Antibody side chains at the surface of a DUF3240 domain

How can an antibody cover exposed hydrocarbon without stranding the charges and backbone groups around it? The target, a DUF3240 domain-containing protein from Pseudomonadota, poses this problem across a site made of helix, loop and strand. All structures and binding effects here are computed estimates that no experiment has tested.

Target: MADFCLTLICPPTVEEKLLDVLLANAGSEVFTSTPTHSHGSGQQRLSATEQVMGRSRAMQVSVLLTTEELEQLRALLQRDFAGTGVRYWATPLALDGEFA

Starting antibody Fv: VH: EVQLVESGGVLVKPGGSLKLSCAASGFTSSNFLDSWVRQTPEKRLEWVATIFEQLGREYYTDDVKGRFTVSRDNARNNLFLQMSHLRSEDTGIYYCSRFVLRTKLFFWGRGTTLTVSS VL: DIQMTQSPTSLSVSVGETVTITCRISENVYNALAWYQQKEGKSPQLLVYAASNLADGVPSRFSGSGSGTQYSLKINSLQSEDFGNYYCQHYGLRPWTFGGGTKVEIK

Structure prediction before any mutation:
């Protein structure tokens, strides 16, 4: 049973590495990923085309975690993804399940 | 209880084609990655191809790109490896492997032997 | 490129000895490291996953340790059924890679 949904917004430069790490370290829960665009990113992180348009490509990743798994994963990401521009938040879950 | 069973390995001439199959049974999780792993005659183990259907992602080792295609039939819980332009270096035992995300466990089949020789 | 060095390549040991096999990796694999035993004619059998967790049914004389770029498999008081080949494998980054193997044989 999961306690949180962790959502991350990931820039393209680290997206494959982040997904690989999540696949290896995500606990018992399904996750999803969605191509998206990030608004309000700092200009120094944008390509020339992105600077003209005021947005950047990103991937939104969601993973369901227990409290312990979230703490462990946050510590890992803080240690190894610092400075990469990955942003995150965690939302508590009232319940989760799968119709089998 | 859980079982992976490979089939389709035979003797094939260089340049030939072959499709390997893996039947999975007894698994309860819907969240997994399926892979083909080969073991060379020198006992080296190599990941050949992996599929994560939920994210629509396939991964291949460099020397098989353009020649091998991994796929799944989810209705029958079957994994496939379509191989073409086979080379003698492709000779080995091909294992089906499943990584279950919930448990972080790898499960393995018994392997099927492919020999590529004139 | 991720480089993965498993050592030693072979060991000749007696029953009752303690064996340590080391896997060194050129990059951090985030504890996503597994150890396998393979007997002649059989598929690989999972011993350890996530660096230190024993798979079901694996005797407690096996233990895994390490983090980051260096990991070890230890066999305390080796038994006769422990002779065979051992492989490390990381799954932390693409491509997933096996070490070159370690043959453990009777002295």
């Amino acid at each position: 049973m999961a306690d949180f949904c962790l959502t991350l917004i990931c820039p393209p430069t680290v997206e494959e590495k982040l997904l690989d790490v999540l696949l290896a370290n995500a606990g018992s829960e399904v996750f999803t990923s969605t191509p998206t665009h990030s608004h309000g990113s700092g200009q120094q992180r944008l390509s020339a085309t992105e600077q003209v348009m005021g947005r950047s490509r990103a991937m939104q990743v969601s993973v369901l975690l227990t409290t312990e798994e979230l703490e462990q994963l946050r510590a890992l990401l803080q240690r190894d993804f610092a400075g990469t521009g990955v942003r995150y938040w965690a939302t508590p879950l009232a319940l989760d399940g799968e119709f089998a | 209880e859980v079982q992976l069973v490979e089939s389709g390995g035979v003797l094939v001439k260089p340049g030939g084609s072959l499709k390997l199959s893996c039947a999975a049974s007894g698994f309860t999780s819907s969240n997994f990655l399926d892979s083909w792993v080969r073991q060379t005659p020198e006992k080296r183990l190599e990941w050949v191809a992996t599929i994560f259907e939920q994210l629509g992602r396939e991964y291949y080792t460099d020397d098989v790109k353009g020649r091998f295609t991994v796929s799944r039939d989810n209705a029958r819980n079957n994994l496939f490896l379509q191989m073409s332009h086979l080379r003698s270096e492709d000779t080995g035992i091909y294992y089906c492997s499943r990584f279950v995300l919930r448990t972080k466990l790898f499960f393995w089949g018994r392997g099927t032997t492919l020999t590529v020789s004139s | 490129d991720i480089q993965m060095t498993q050592s030693p390549t072979s060991l000749s040991v007696s029953v009752g000895e303690t064996v340590t096999i080391t896997c060194r990796i050129s990059e951090n694999v985030y504890n996503a490291l597994a150890w396998y035993q393979q007997k002649e004619g059989k598929s690989p059998q999972l011993l350890v996953y996530a660096a230190s967790n024993l798979a079901d049914g694996v005797p407690s004389r096996f233990s895994g340790s390490g983090s980051g770029t260096q990991y070890s498999l230890k066999i305390n008081s080796l038994q006769s059924e422990d002779f065979g080949n051992y492989y490390c494998q990381h799954y932390g980054l693409r491509p997933w890679t096996f070490g070159g193997g370690t043959k453990v044989e009777i002295k």

H: and L: mark the antibody's heavy and light chains, each numbered sequentially, and unprefixed residues belong to the target. Each variant is built on the running best, initially the starting antibody, and compared with it.

1. We evaluate H:arginine 102 to lysine and L:arginine 94 to histidine. This variant is predicted to bind about as strongly as the running best, and is set aside. In CDR-H3, H:Lys102 rests against Glu29 but lacks the arginine's salt bridge to it and contact with Ser28. In CDR-L3, L:His94 keeps a backbone hydrogen bond to Asp20 and adds another bond, perhaps compensating.

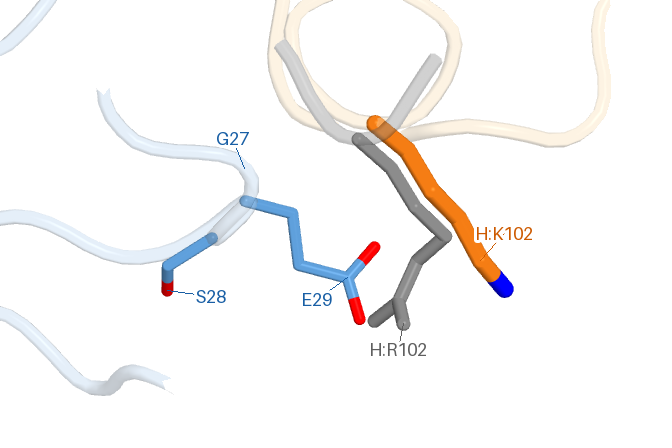
H:arginine 102 to lysine near Ser28 and Glu29, with the old side chain gray, the new one orange and target residues blue. Only one of the repeated predictions is pictured each time, with dashes for its possible hydrogen bonds; a bond that most other predictions lack is treated as absent in the text.

2. H:leucine 55 to arginine with L:tyrosine 30 to phenylalanine is worth a look: it impairs predicted binding. H:Leu55 in CDR-H2 lies against Phe31 and Thr32, while L:Tyr30 in CDR-L1 hydrogen-bonds to Lys17 and touches Val21, Leu76 and Asp80. The variant cannot be placed reliably, so either the charge beside Phe31 or the missing hydroxyl could be responsible.

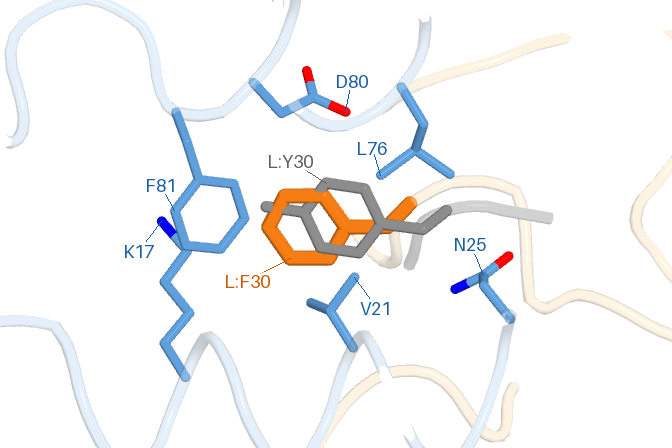
L:tyrosine 30 to phenylalanine near Lys17, Val21 and Asp80.

3. The consequence of H:leucine 55 to lysine, H:lysine 104 to threonine and L:glycine 92 to aspartate is greatly weakened predicted binding. No dependable pose emerges. Plausibly, charge is unwelcome beside Phe31, threonine is too short to keep H:Lys104's contact with Asn25, or the new aspartate is repelled by nearby Asp20.

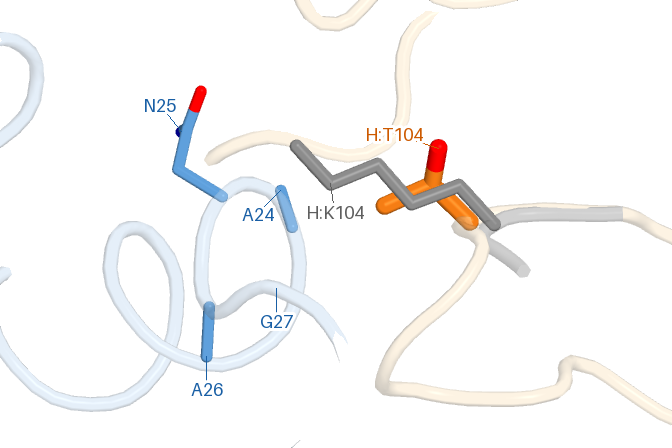
H:lysine 104 to threonine near Ala24 and Asn25, overlaid on the earlier design's pose.

4. With H:asparagine 31 to glycine, L:leucine 93 to threonine and L:arginine 94 to histidine, the modeled complex seems more loosely bound. The smaller residues give up H:Asn31's packing on Val30 and L:Leu93's on Lys17. L:His94 again adds its bond to Asp20, so the lost packing is the likelier cause.

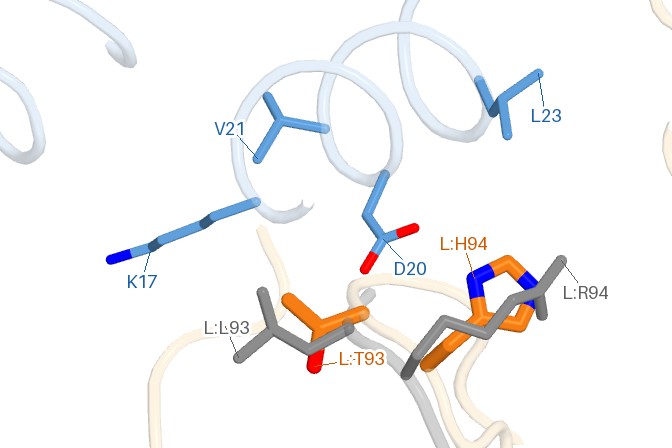
L:arginine 94 to histidine and L:leucine 93 to threonine near Lys17 and Asp20.

5. We evaluate H:leucine 55 to lysine, H:leucine 101 to threonine and L:alanine 32 to valine. This variant is predicted to bind much more weakly, and its position is uncertain. The swaps replace the leucines covering Phe31 and Leu23 and add bulk near Ala24. Their effects cannot be separated, though a charge at H:55 is again a suspect.

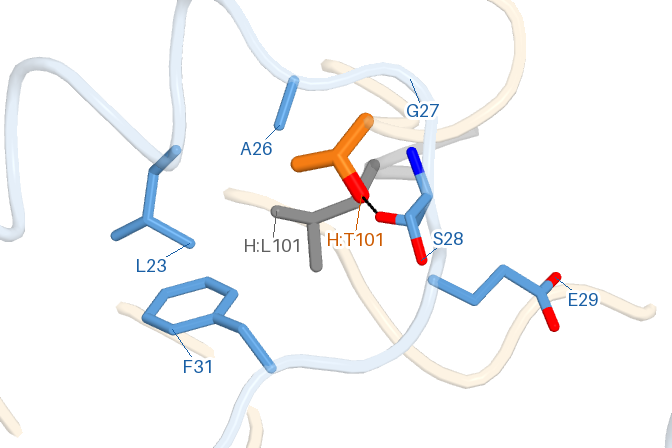
H:leucine 101 to threonine near Leu23 and Phe31.

6. H:phenylalanine 52 to tyrosine, H:leucine 101 to proline and H:arginine 102 to lysine merit a look: together they hardly move predicted binding. H:Tyr52 still covers Leu23 and Phe31, H:Pro101 still meets Leu23, and H:Lys102 keeps the Glu29 salt bridge. Similar contacts fit a similar result, although H:Ser30 loses its bond to Glu98. The running best stays.

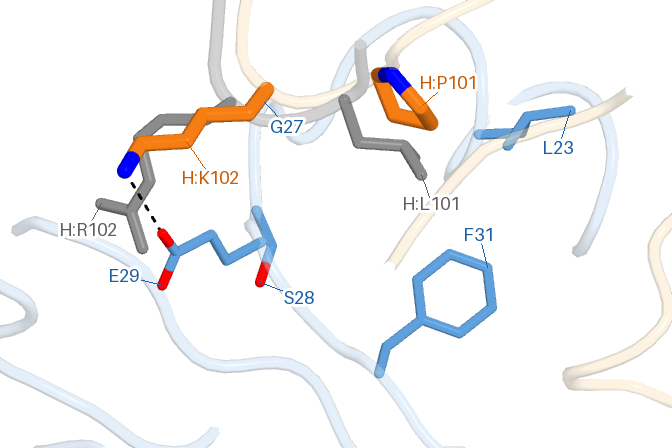
H:arginine 102 to lysine and H:leucine 101 to proline near Leu23 and Glu29.

7. The consequence of H:arginine 57 to histidine, L:glycine 92 to aspartate and L:arginine 94 to asparagine is sharply weakened predicted binding. H:Arg57 pairs with Glu15 and Glu16, and L:Arg94 lies against Asp20. Removing positive charge and adding negative charge probably suits this acidic stretch poorly, but there is no trustworthy pose to check.

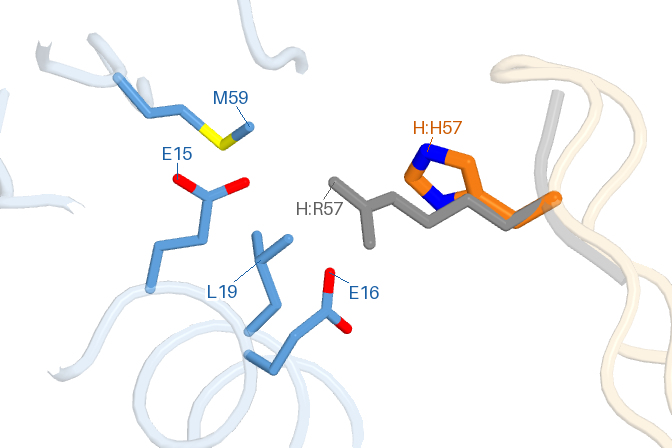
H:arginine 57 to histidine near Glu15 and Glu16, overlaid on the earlier design's pose.

8. With H:serine 30 to arginine, H:arginine 102 to lysine and L:arginine 94 to histidine, the modeled complex seems more tightly bound and becomes the running best. Only H:Arg30, in CDR-H1, distinguishes it from variant 1, so the gain probably comes from replacing a hydrogen bond to Glu98 with a salt bridge. H:Ser29 also gains a bond to Glu29, and H:Phe99 settles against Ala24.

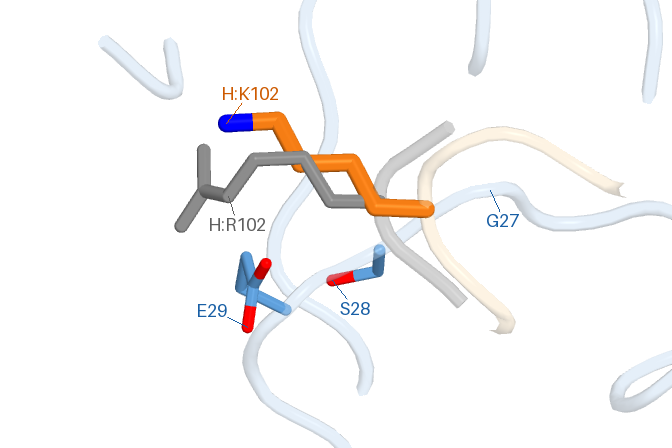
H:arginine 102 to lysine near Gly27, Ser28 and Glu29.

9. We evaluate H:phenylalanine 52 to tyrosine and H:glutamine 54 to proline. This variant is predicted to bind more strongly, and both swaps carry forward. H:Tyr52 keeps the Leu23 contact, H:Pro54 gives up a hydrogen bond to the Phe31 backbone, and H:Asn31 gains one to the Ser28 backbone. That exchange hardly explains the gain, though proline may stiffen CDR-H2 usefully.

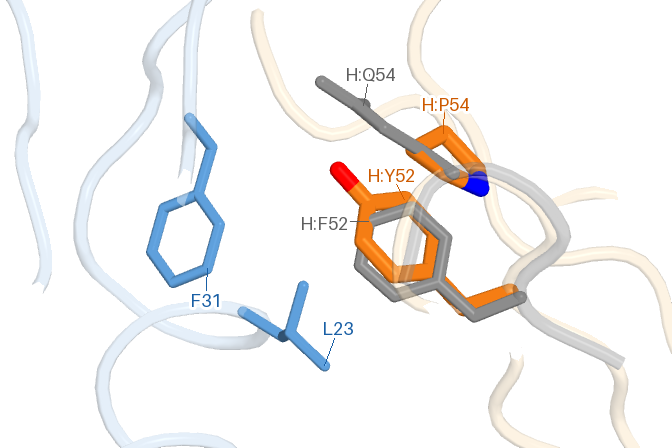
H:phenylalanine 52 to tyrosine and H:glutamine 54 to proline near Leu23 and Phe31.

10. H:lysine 102 to arginine with L:histidine 94 to arginine deserves a look: it severely impairs predicted binding. The salt bridge that H:Lys102 now makes with Glu69 disappears, as does L:His94's extra bond to Asp20. The opposite swaps are roughly neutral in variant 1, so their value seems to depend on the surrounding residues.

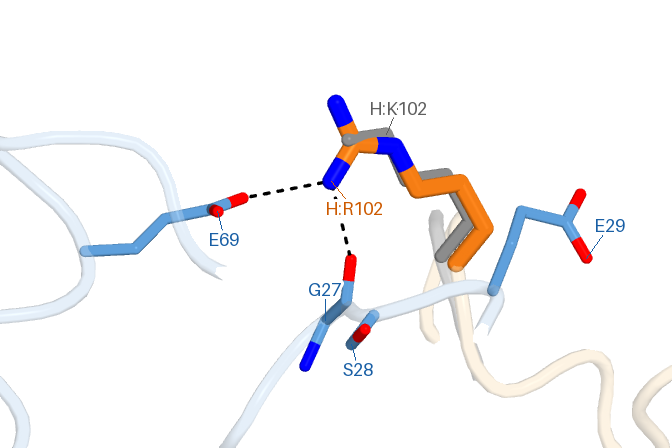
H:lysine 102 to arginine near Glu29 and Glu69.

11. The consequence of H:phenylalanine 99 to tyrosine, H:lysine 102 to aspartate and H:lysine 104 to arginine is greatly weakened predicted binding. H:Asp102 loses the Glu69 salt bridge and sets a negative charge beside Glu29, where repulsion is likely. H:Tyr99 only grazes Leu23 and Ala24, and H:Arg104 lacks the lysine's packing on Asn25 and bond to its backbone.

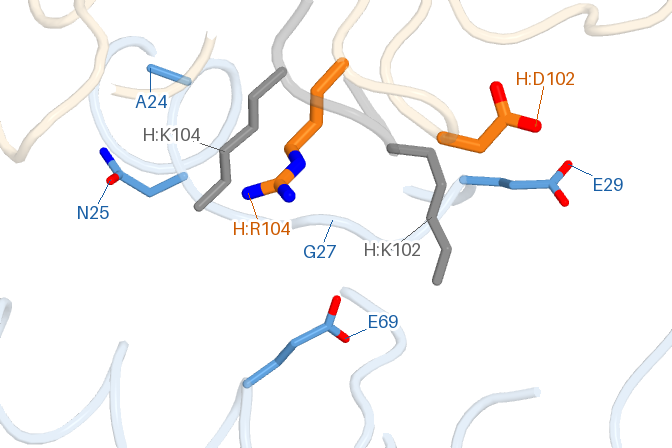
H:lysine 102 to aspartate and H:lysine 104 to arginine near Asn25, Glu29 and Glu69.

12. With H:phenylalanine 99 to isoleucine and H:leucine 101 to asparagine, the modeled complex seems far more loosely bound. Packing on Ala24 and Leu23 is lost at these positions. H:Asn101 bonds to the Ser28 backbone, but H:Asn31 and H:Lys104 lose their bonds to the target backbone. One new polar contact apparently cannot replace all this.

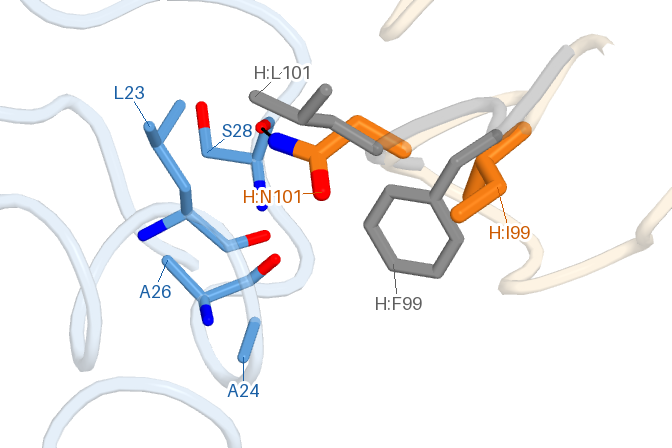
H:leucine 101 to asparagine and H:phenylalanine 99 to isoleucine near Leu23, Ala24 and Ser28.

13. We evaluate H:serine 29 to asparagine, H:arginine 30 to lysine and L:glycine 92 to tyrosine. This variant is predicted to bind about as strongly as the running best, which stays. H:Lys30 keeps the Glu98 salt bridge. Where glycine makes little contact, L:Tyr92 packs against Val21, Leu76 and Asp80 and bonds to Asn25 and Asp80. Losses may cancel these gains, including H:Ser29's bond to Glu29 and H:Leu101's contact with Leu23.

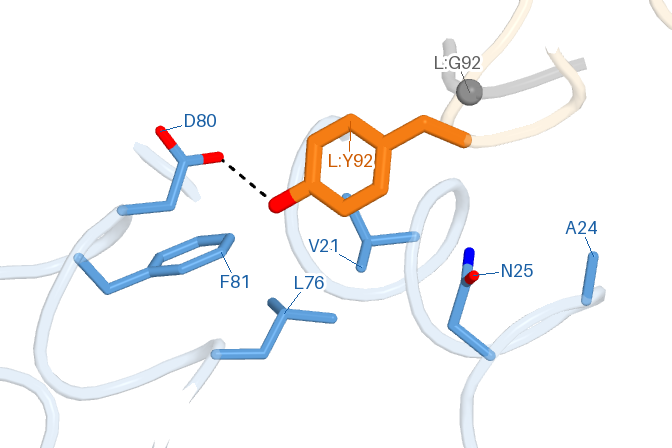
L:glycine 92 to tyrosine near Val21, Leu76 and Asp80.

14. H:phenylalanine 99 to tryptophan with H:leucine 101 to isoleucine is worth a look: it badly impairs predicted binding. H:Trp99 reaches both Leu23 and Ala24, but H:Ile101 only brushes Leu23, and the Glu69 salt bridge and bonds to the Asn25 and Ser28 backbone vanish. Both swaps stay hydrophobic, so altered shape may be displacing CDR-H3.

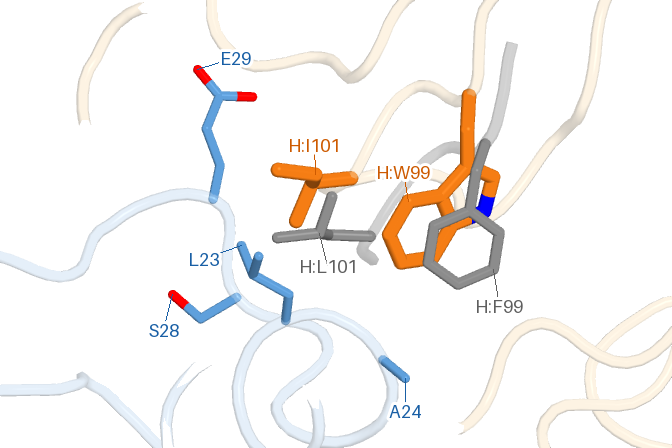
H:leucine 101 to isoleucine and H:phenylalanine 99 to tryptophan near Leu23 and Ala24.

15. The consequence of H:leucine 55 to methionine and L:glycine 92 to methionine is much weaker predicted binding. H:Leu55 sits against Phe31 and Ser33, but the variant has no reliable pose to compare. Since L:92 can accommodate tyrosine, bulk alone there is an unconvincing explanation. H:55 may need leucine's branched shape.

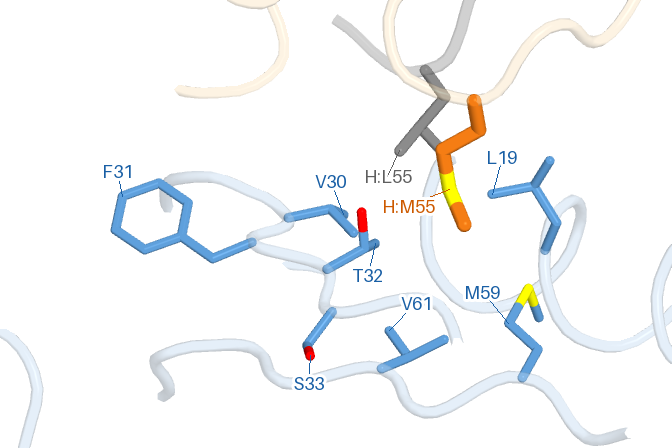
H:leucine 55 to methionine near Leu19, Phe31 and Ser33.

16. With H:leucine 101 to arginine and L:alanine 51 to isoleucine, the modeled complex seems more tightly bound, giving a new running best. H:Arg101 still packs on Leu23 and adds hydrogen bonds to the backbone of Leu22, Leu23, Ala26 and Ser28. Arginine suits a helix end like this, where carbonyl oxygens lack partners. L:Ile51 in CDR-L2 makes no lasting contact, but L:Tyr30 gains Phe81 and L:Asn31 gains Leu76. H:Lys102 loses its contacts with Glu29 and Glu69.

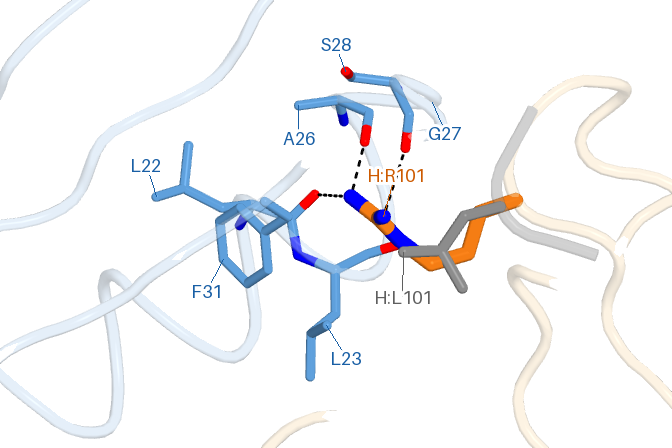
H:leucine 101 to arginine near Leu22, Leu23, Ala26 and Ser28.

17. We evaluate H:glutamate 53 to aspartate and H:arginine 101 to leucine. This variant is predicted to bind about as strongly, so the running best stays. Neither residue at H:53 holds the target. H:Leu101 keeps Leu23 but forfeits the backbone bonds, while H:Lys102 regains Glu29. Arginine's bonds therefore look dispensable here, and L:Ile51 may contribute indirectly to variant 16's gain.

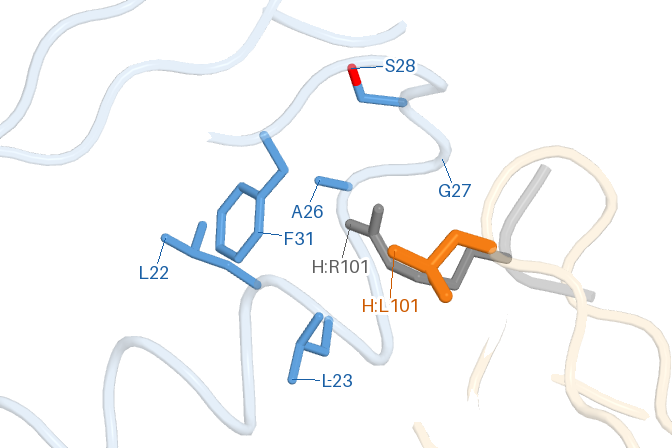
H:arginine 101 to leucine near Leu22, Leu23, Ala26 and Ser28.

18. H:tyrosine 52 to histidine, H:phenylalanine 99 to leucine and L:tyrosine 30 to isoleucine merit a look: together they greatly impair predicted binding. H:His52 still meets Leu23, but H:Leu99 no longer holds Ala24. L:Ile30 touches Val21, Leu76 and Asp80 while losing Lys17 and Phe81. The smaller side chains probably cover too little surface.

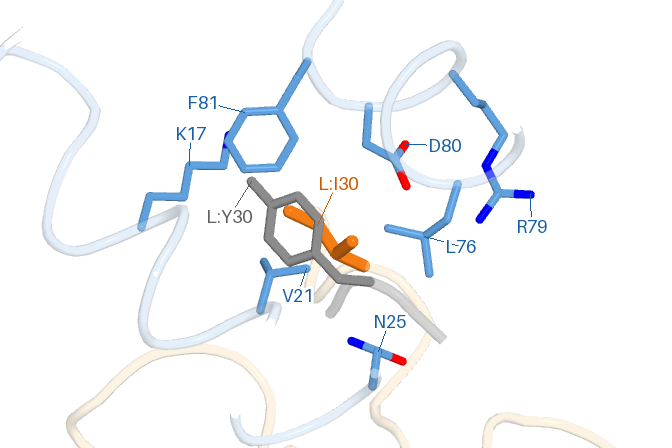
L:tyrosine 30 to isoleucine near Lys17, Val21 and Phe81.

The overall best is variant 16, carrying H:Arg30, H:Tyr52, H:Pro54, H:Arg101, H:Lys102, L:Ile51 and L:His94. It is predicted to bind far better than the starting antibody, with moderate confidence in the modeled interface.

Final antibody Fv: VH: EVQLVESGGVLVKPGGSLKLSCAASGFTSRNFLDSWVRQTPEKRLEWVATIYEPLGREYYTDDVKGRFTVSRDNARNNLFLQMSHLRSEDTGIYYCSRFVRKTKLFFWGRGTTLTVSS VL: DIQMTQSPTSLSVSVGETVTITCRISENVYNALAWYQQKEGKSPQLLVYAISNLADGVPSRFSGSGSGTQYSLKINSLQSEDFGNYYCQHYGLHPWTFGGGTKVEIK

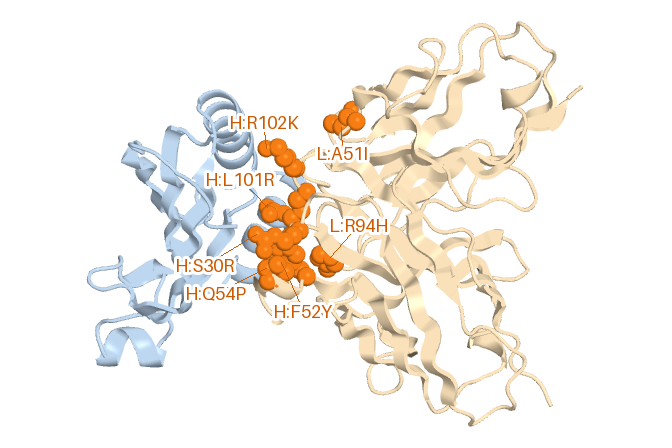
The final complex, with the target pale blue, the antibody pale orange and side chains that differ from the start as orange spheres.

The predictions favor a closely fitted hydrophobic center: an aromatic ring at H:52 on Leu23, H:Leu55 on Leu19 and Phe31, H:Phe99 on Ala24, and L:Tyr30 spanning Lys17, Val21, Asp80 and Phe81, with L:Leu93 also on Lys17. Every variant replacing H:Leu55, H:Phe99 or L:Tyr30 fares worse, though always alongside other swaps. H:101 seems to need a side chain that packs on Leu23, whether leucine, proline or arginine.

Around that center, the models favor partners for acidic and backbone groups: arginine or lysine at H:30 for Glu98, H:Arg57 for Glu16, L:His94 for Asp20 and H:Lys104 for Asn25. The arginine at H:30 is the best-isolated gain. The predictions argue against acidic residues facing Asp20 or Glu29, charge beside Phe31, and assuming that one hydrophobic shape can stand in for another.